Editing a minibinder against a DUF2116 family Zn-ribbon domain-containing protein from Sphingobacteriaceae

Target sequence: MKTDIAPIKIHCEECNEILHGRTDKRFCSDLCRTSFNNRRRQKEAAIDPPFIQEIPKVILKNYRILRKLSAGEKITVKKSMLEKQGFNFKFMTSYYTTLDGDIYHFCFDLGYLPIKSDRILIVNQPSQIEI

Starting minibinder: QYSALDELVNRILQENDLDLPEAKFASEFFDRALEENGGDDDADFSEEELRELERRFYEELRRYEERRRREEEQ

In silico complex, binder last:
């Protein structure tokens, strides 16, 4: 006795072609599956608040300013020199507190310490980028 | 844009393999020297004054390092 159950039509979730085989199949190929997952990940990233993408750029700009001024060496500069280049003192990746209580702020492996008379000591410390 | 004092300070910071407390000590020593000379970026230190500041710095650095070493041994 033939059944009256109509065939189930299942479509690829990416290209919309009719799928054959198992009823739980979602994609016609690995290419479509990869494309779908890539687009989904892009949509999920797009729902982040704008600052999630922007603040890391500010930190990177800060790092490039420090590197340009210091060439990776220890150097003292006027605070105004950082300010003129658009350095943003609000954002950092880490800090290091010395035994004397001084707090060096770091963008990656380059850091700074404010000195009296409006100067900034720029330093490097590779341990600040160890994960 | 860098004064002769700035050049001296930066040479000292770069040639001496200073740790972070020592680098702060150096920066503050020369900052005080600038303040005592009027705090003006246009102030000129003579070669003799710079040599004397450098001599005093290394004397003071040695004393600072000895103090730290004794404190760390306790």
């Amino acid at each position: 006795m033939k059944t009256d159950i109509a065939p189930i039509k299942i479509h690829c979730e990416e290209c919309n072609e009719i799928l054959h085989g198992r009823t739980d199949k979602r994609f016609c190929s690995d290419l479509c599956r990869t494309s779908f997952n890539n687009r989904r990940r892009q949509k999920e990233a797009a729902i982040d608040p704008p600052f999630i993408q922007e603040i890391p750029k500010v930190i990177l700009k800060n790092y490039r300013i420090l590197r340009k001024l210091s060439a990776g060496e220890k150097i003292t500069v006027k605070k105004s020199m950082l300010e003129k280049q658009g350095f943003n003192f609000k954002f950092m990746t880490s800090y290091y507190t010395t035994l004397d209580g001084d707090i060096y702020h770091f963008c990656f492996d380059l850091g700074y310490l404010p000195i009296k008379s409006d100067r900034i000591l720029i330093v490097n410390q590779p341990s600040q980028i160890e994960i | 844009q860098y004064s002769a004092l700035d050049e001296l300070v930066n040479r000292i910071l770069q040639e001496n393999d200073l740790d972070l407390p020592e680098a702060k000590f150096a920066s503050e020593f020369f900052d005080r020297a600038l303040e005592e000379n009027g705090g003006d970026d246009d102030a000129d230190f003579s070669e003799e004054e710079l040599r004397e500041l450098e001599r005093r710095f290394y004397e003071e650095l040695r004393r600072y390092e000895e103090r730290r070493r004794r404190e760390e041994e306790q």

All structures and changes in binding described here are computed predictions, not measurements.

Q: What does Y2M/K24R/S27A do to the starting binder?

A: Predicted affinity rises. In helix 2, R24 keeps lysine's salt bridge to target D102 and also reaches target D100 and Y104. A27 trades serine's hydrogen bond to target T76 for contact with target L121, staying against I115, a greasy patch that plausibly suits a methyl group. M2 loses tyrosine's faint contacts. The edits share the credit, and this becomes the parent sequence.

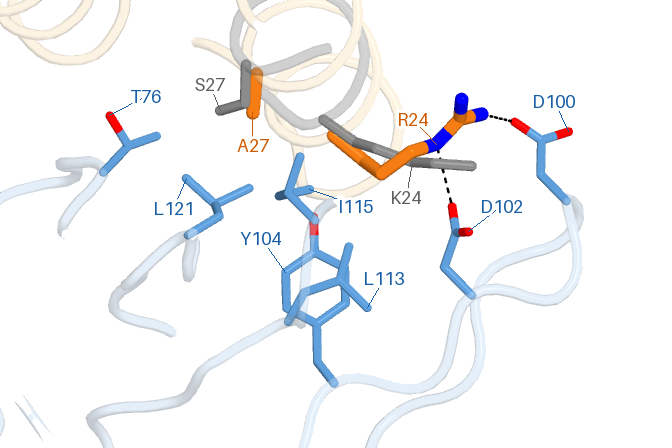
K24R/S27A near target D100, D102, I115 and L121, with old side chains gray, new ones orange and target residues blue. Each close-up shows one of several predicted models, with close polar atoms joined by dashes; a bond that most other predictions lack is treated as absent in the text.

Q: How does A23H/Y64W compare with that parent?

A: It scores far below, and is dropped. In helix 2, A23 sits against target K74, whereas the larger histidine meets target V123. In helix 3, tryptophan loses tyrosine's hydrogen bond to target D100. Binder D6 and N10 also lose contacts, so crowding at position 23 may be dislodging helix 1.

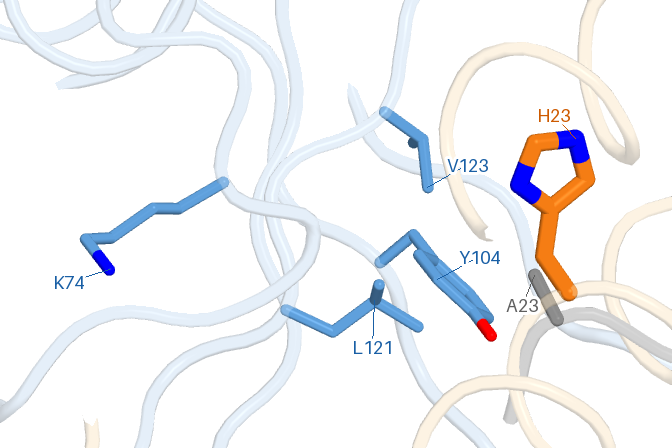
A23H among target K74, Y104, L121 and V123.

Q: What about N10V/R24K?

A: Predicted binding is weaker, so the parent stays. N10, in helix 1, lies against target I75 and hydrogen-bonds to the backbone of target T76. Valine's side chain cannot make that bond, and it loses touch with the target. Lysine at 24 keeps target D102 but gives up D100, and the binder shifts position. Either edit could be responsible.

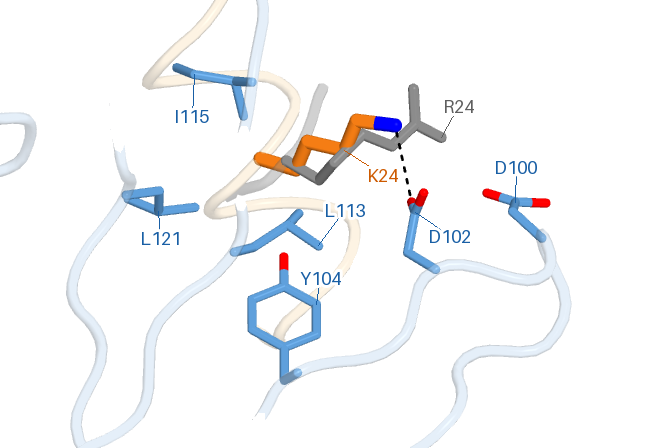
R24K near target D100, D102, Y104 and L113.

Q: And if the pair is N10V/D41Q?

A: This is predicted to be severely damaging, and is discarded. The variant cannot be placed reliably on the target, so its contacts are unknown. In the parent, loop residue D41 forms salt bridges with target K78 and R119. Removing that charge along with N10's hydrogen bond may cost the binder its hold on this edge.

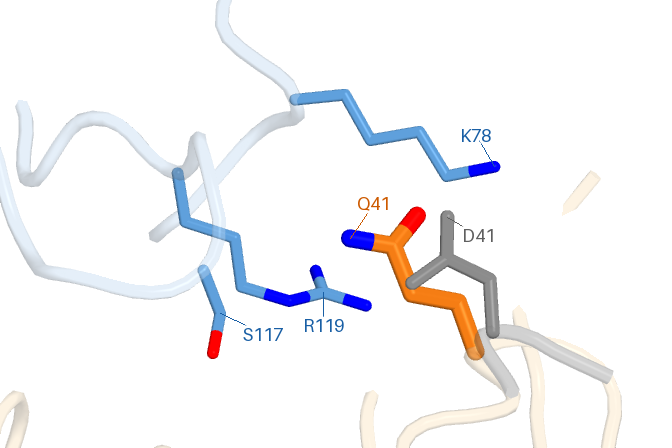
D41Q near target K78, S117 and R119, with the variant laid onto the parent's pose.

Q: Where does L13Q/A27M/D41W rank?

A: Far lower, leaving the parent unchanged. L13, in helix 1, nestles among target K74, I75 and L121, and the polar glutamine lets go of I75. M27 keeps alanine's partners, but binder E28 and D31 leave target I115. W41 rests against target S117 and R119 without aspartate's salt bridges. Lost hydrophobic contact and lost charge pairing could both contribute.

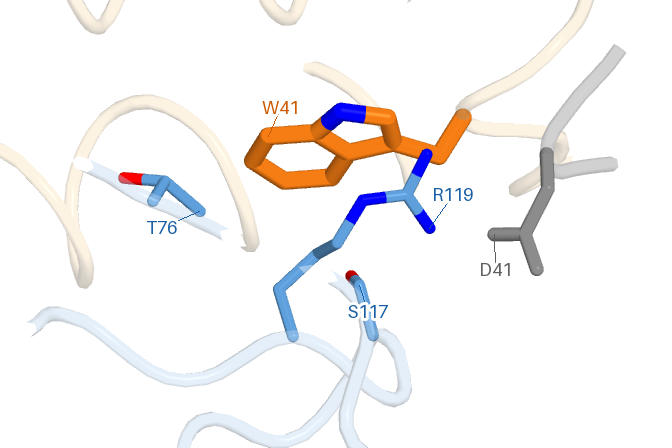
D41W near target T76, S117 and R119, with the old binder laid onto the new pose.

Q: What happens with L13N/Q14D in helix 1?

A: Predicted affinity falls sharply, and neither edit is kept. The short, polar N13 only grazes target I75. D14 loses glutamine's contact with target E73, whose charge it now shares, and its hydrogen bond to the backbone of target K74. Binder D6 and N10 lose contacts too, suggesting that the whole helix loosens.

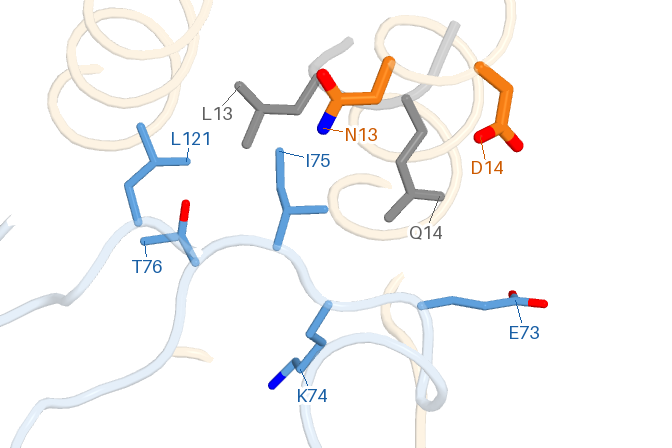
L13N/Q14D beside target E73, K74, I75 and L121.

Q: How does L13F/P21E fare?

A: It scores level with the parent, which is retained. F13 stays hydrophobic and holds target K74 and L121, though not I75. In helix 2, proline touches only target T98, while E21 adds hydrogen bonds to target Y96 and the backbone of L99. Binder N10 and Q14 lose their bonds to the target backbone, so gains and losses may cancel.

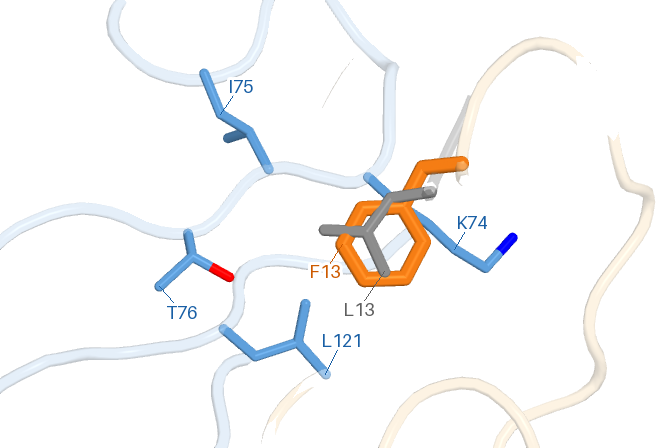
L13F among target K74, I75, T76 and L121.

Q: What is the effect of D31A/E71R?

A: The pair is predicted to be advantageous and enters the parent sequence. In helix 2, D31 lies against target I115 and S117. The smaller alanine meets target K116 and bonds to S117 through its backbone, while binder E28 and E35 also settle against K116. In helix 3, the previously unengaged position 71 gains a salt bridge to target D100, as binder R24 loses its own. Either a snugger fit or the charge reversal could explain the gain.

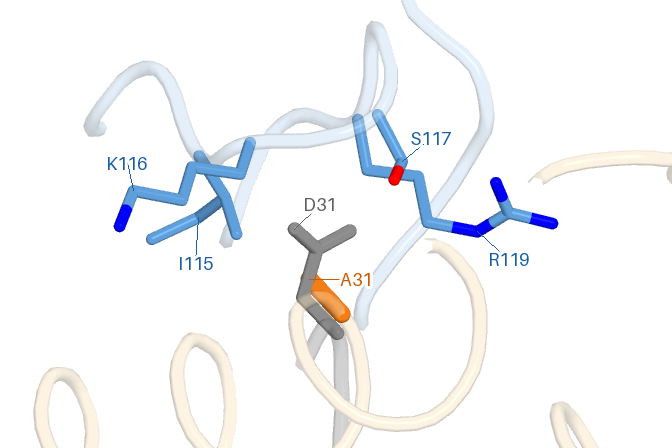
D31A near target I115, K116, S117 and R119.

Q: What follows from P21D/R32S in helix 2?

A: Predicted binding is stronger, and both edits carry forward. Beyond proline's contact with target T98, D21 accepts hydrogen bonds from target Y96 and the backbone of L99. R32 holds a positive charge close to target K116, and serine replaces that likely repulsion with a hydrogen bond. Both changes look helpful, though neither is tested alone. Binder Y64 and R71 lose their bonds to target D100.

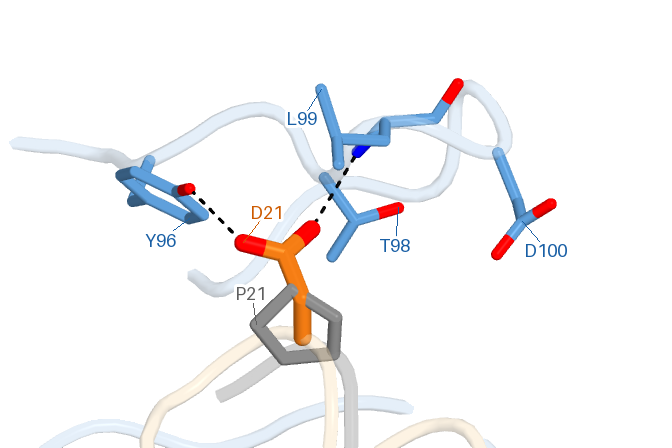
P21D beside target Y96, T98, L99 and D100.

Q: How does Q14R/L18F/E72A compare with this parent?

A: It ranks about the same and is not adopted. R14 loses glutamine's contacts with target E73 and K74. Loop position 18 bonds to target K74 through its backbone, which phenylalanine does just as leucine does. A72, in helix 3, gives up only a fleeting contact with target L99.

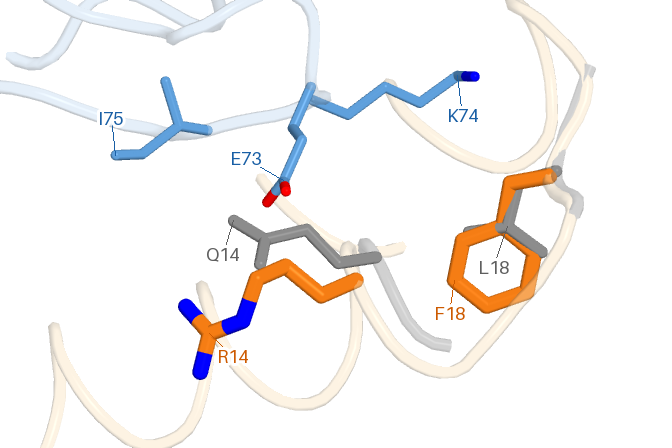
Q14R/L18F near target E73, K74 and I75.

Q: And Q14R/L18F/R71E?

A: The edits are predicted to be tolerated, without gain, so the parent stands. R14 just brushes target E73, and F18 keeps the backbone bond to target K74. Glutamate at 71 loses arginine's marginal contacts with target L99 and D100. Neither Q14 nor R71 appears essential in this parent.

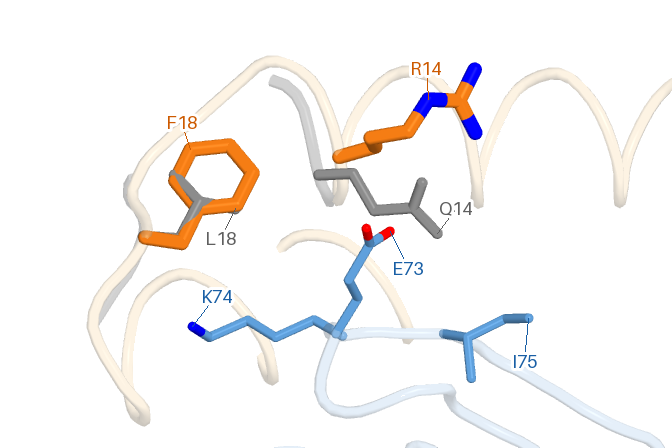
Q14R/L18F alongside target E73, K74 and I75.

Q: What does L13Q/E35D/D41E do?

A: Predicted affinity falls, and the variant is set aside. Q13 keeps only a trace of contact with target I75. In helix 2, D35 leaves target K116 for S117 and R119, while E41 moves its salt bridge from target K78 to R119. The binder shifts, and its D6 loses target R119. The acidic edits preserve charge, making the polar residue at 13 a reasonable suspect.

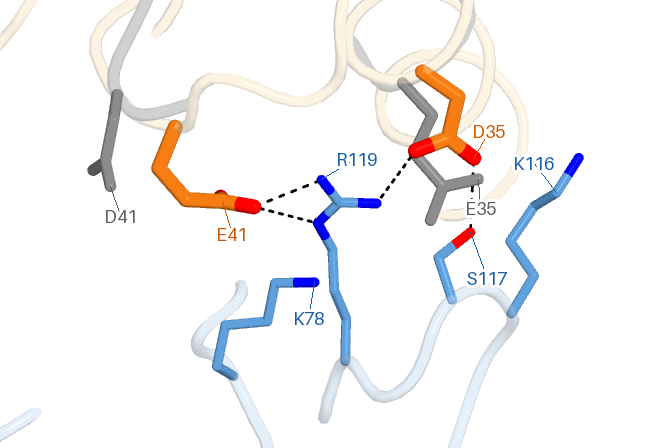
D41E/E35D near target K78, K116, S117 and R119, with the old binder laid onto the new pose.

Q: Where does L18R/A27V/A31K land?

A: It scores below the parent and is not kept. R18 preserves the backbone bond to target K74, and V27 still meets target I115 and L121. K31 adds contact with I115 but puts a positive charge beside target K116. Binder E28 loses both of those residues, so larger side chains may be lifting helix 2.

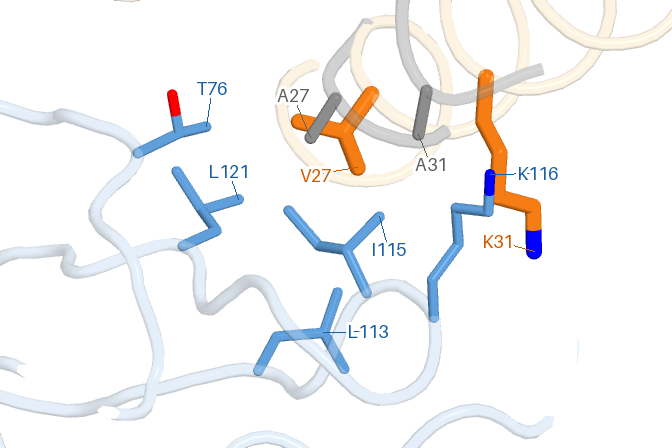
A27V/A31K near target L113, I115, K116 and L121.

Q: What about L13N/D40E?

A: Predicted binding is much weaker, and the parent remains. N13 keeps target K74 but loses I75 and L121. Binder D6 loses its salt bridge to target R119, and N10 its hydrogen bonds to target T76. Loop position 40 has no lasting contact either way, which points to L13N, consistent with the other polar replacements at 13.

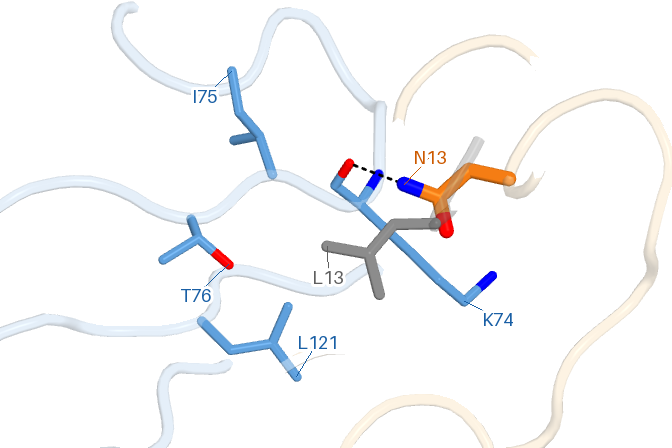
L13N among target K74, I75, T76 and L121.

Q: How does helix 2 take D21N/R24E/E28F?

A: Predicted affinity is essentially unchanged, so the parent is kept. N21 preserves aspartate's hydrogen bonds to target Y96 and L99. E24 bonds to target T98 but faces the like charges of D100 and D102, where arginine forms salt bridges. F28 stays against target I115 and K116 while removing an acid near D102. That relief may offset the reversal, but the contacts do not fully explain the tie.

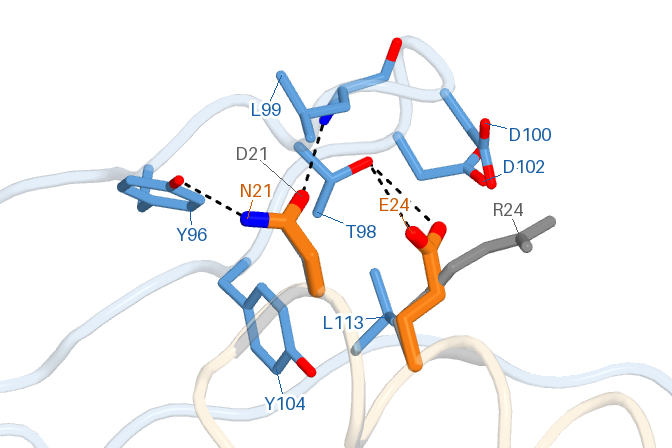
R24E/D21N near target Y96, T98, L99, D100 and D102.

Q: What does R63E/R68K change in helix 3?

A: It ranks alongside the parent and is not taken forward. Position 63 stays clear of the target with either charge, and K68 leans on target L99 as arginine does. Binder Y64 regains its hydrogen bond to target D100, with no evident benefit.

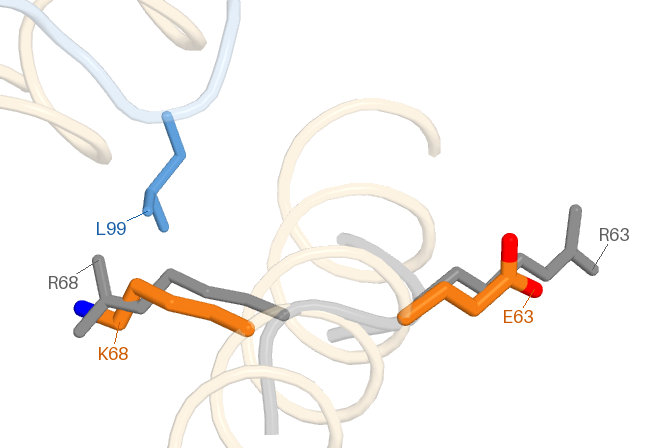
R68K/R63E with target L99.

Q: What is the result of A27F/D40E?

A: The pair is predicted to be damaging and is dropped. Beyond alanine's partners, target I115 and L121, F27 reaches T76, L113, R119 and I120. Yet binder E28, A31 and S32 all lose target K116, as though the ring props the helix away. E40 makes a backbone bond to target R119 but approaches the like charge of D118, another possible cost.

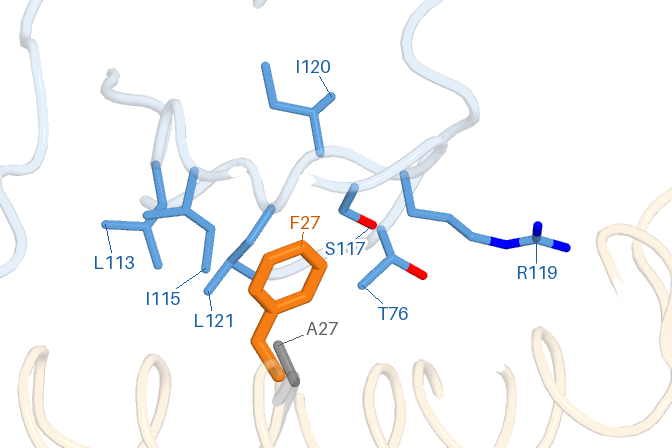
A27F among target T76, L113, I115, R119, I120 and L121.

Q: How does D6I/E35P fare?

A: It ranks lower, so the parent holds. In helix 1, isoleucine still touches target R119 but cannot form aspartate's salt bridge. P35 loses glutamate's contact with target K116, only skims S117, and may distort helix 2. Binder D41 also loses its salt bridge to target K78. The two edits cannot be separated.

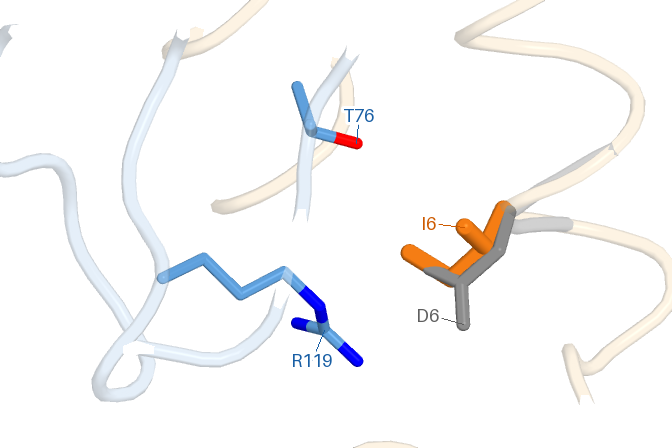
D6I near target T76 and R119.

The best design overall is the parent sequence from round 9. It carries Y2M/P21D/K24R/S27A/D31A/R32S/E71R, and its predicted binding is far stronger than the start's, with a confidently modelled interface.

Final sequence: QMSALDELVNRILQENDLDLDEARFAAEFFASALEENGGDDDADFSEEELRELERRFYEELRRYEERRRRREEQ

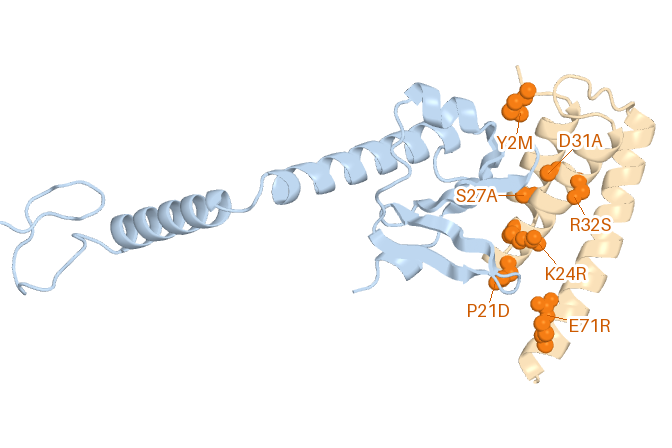
The final complex, with the target pale blue, the binder pale orange and side chains that differ from the start as orange spheres.

What does this target want from a binder? In helix 1, the predictions favor a hydrophobic residue at 13, against target K74, I75 and L121, and asparagine at 10 to bond with target T76. They favor the aspartates at binder 6 and 41, facing target R119 and K78.

In helix 2, binder L20 lies against target Y96, Y104, F106 and V123 in the final model, though it is never edited. The predictions favor a hydrogen-bond acceptor at 21 for target Y96 and L99, small residues at 23, 27 and 31, and serine at 32 beside target K116. Arginine at 24 complements target D100 and D102, although one variant reverses that charge without predicted loss. The edits tried at 63, 68, 71 and 72 in helix 3 appear tolerated.

Since the edits come in groups, these preferences are inferences. The predictions argue most consistently against a polar residue at 13, valine at 10, replacing D41 and adding bulk at 27, and they suggest keeping positive charge away from target K116.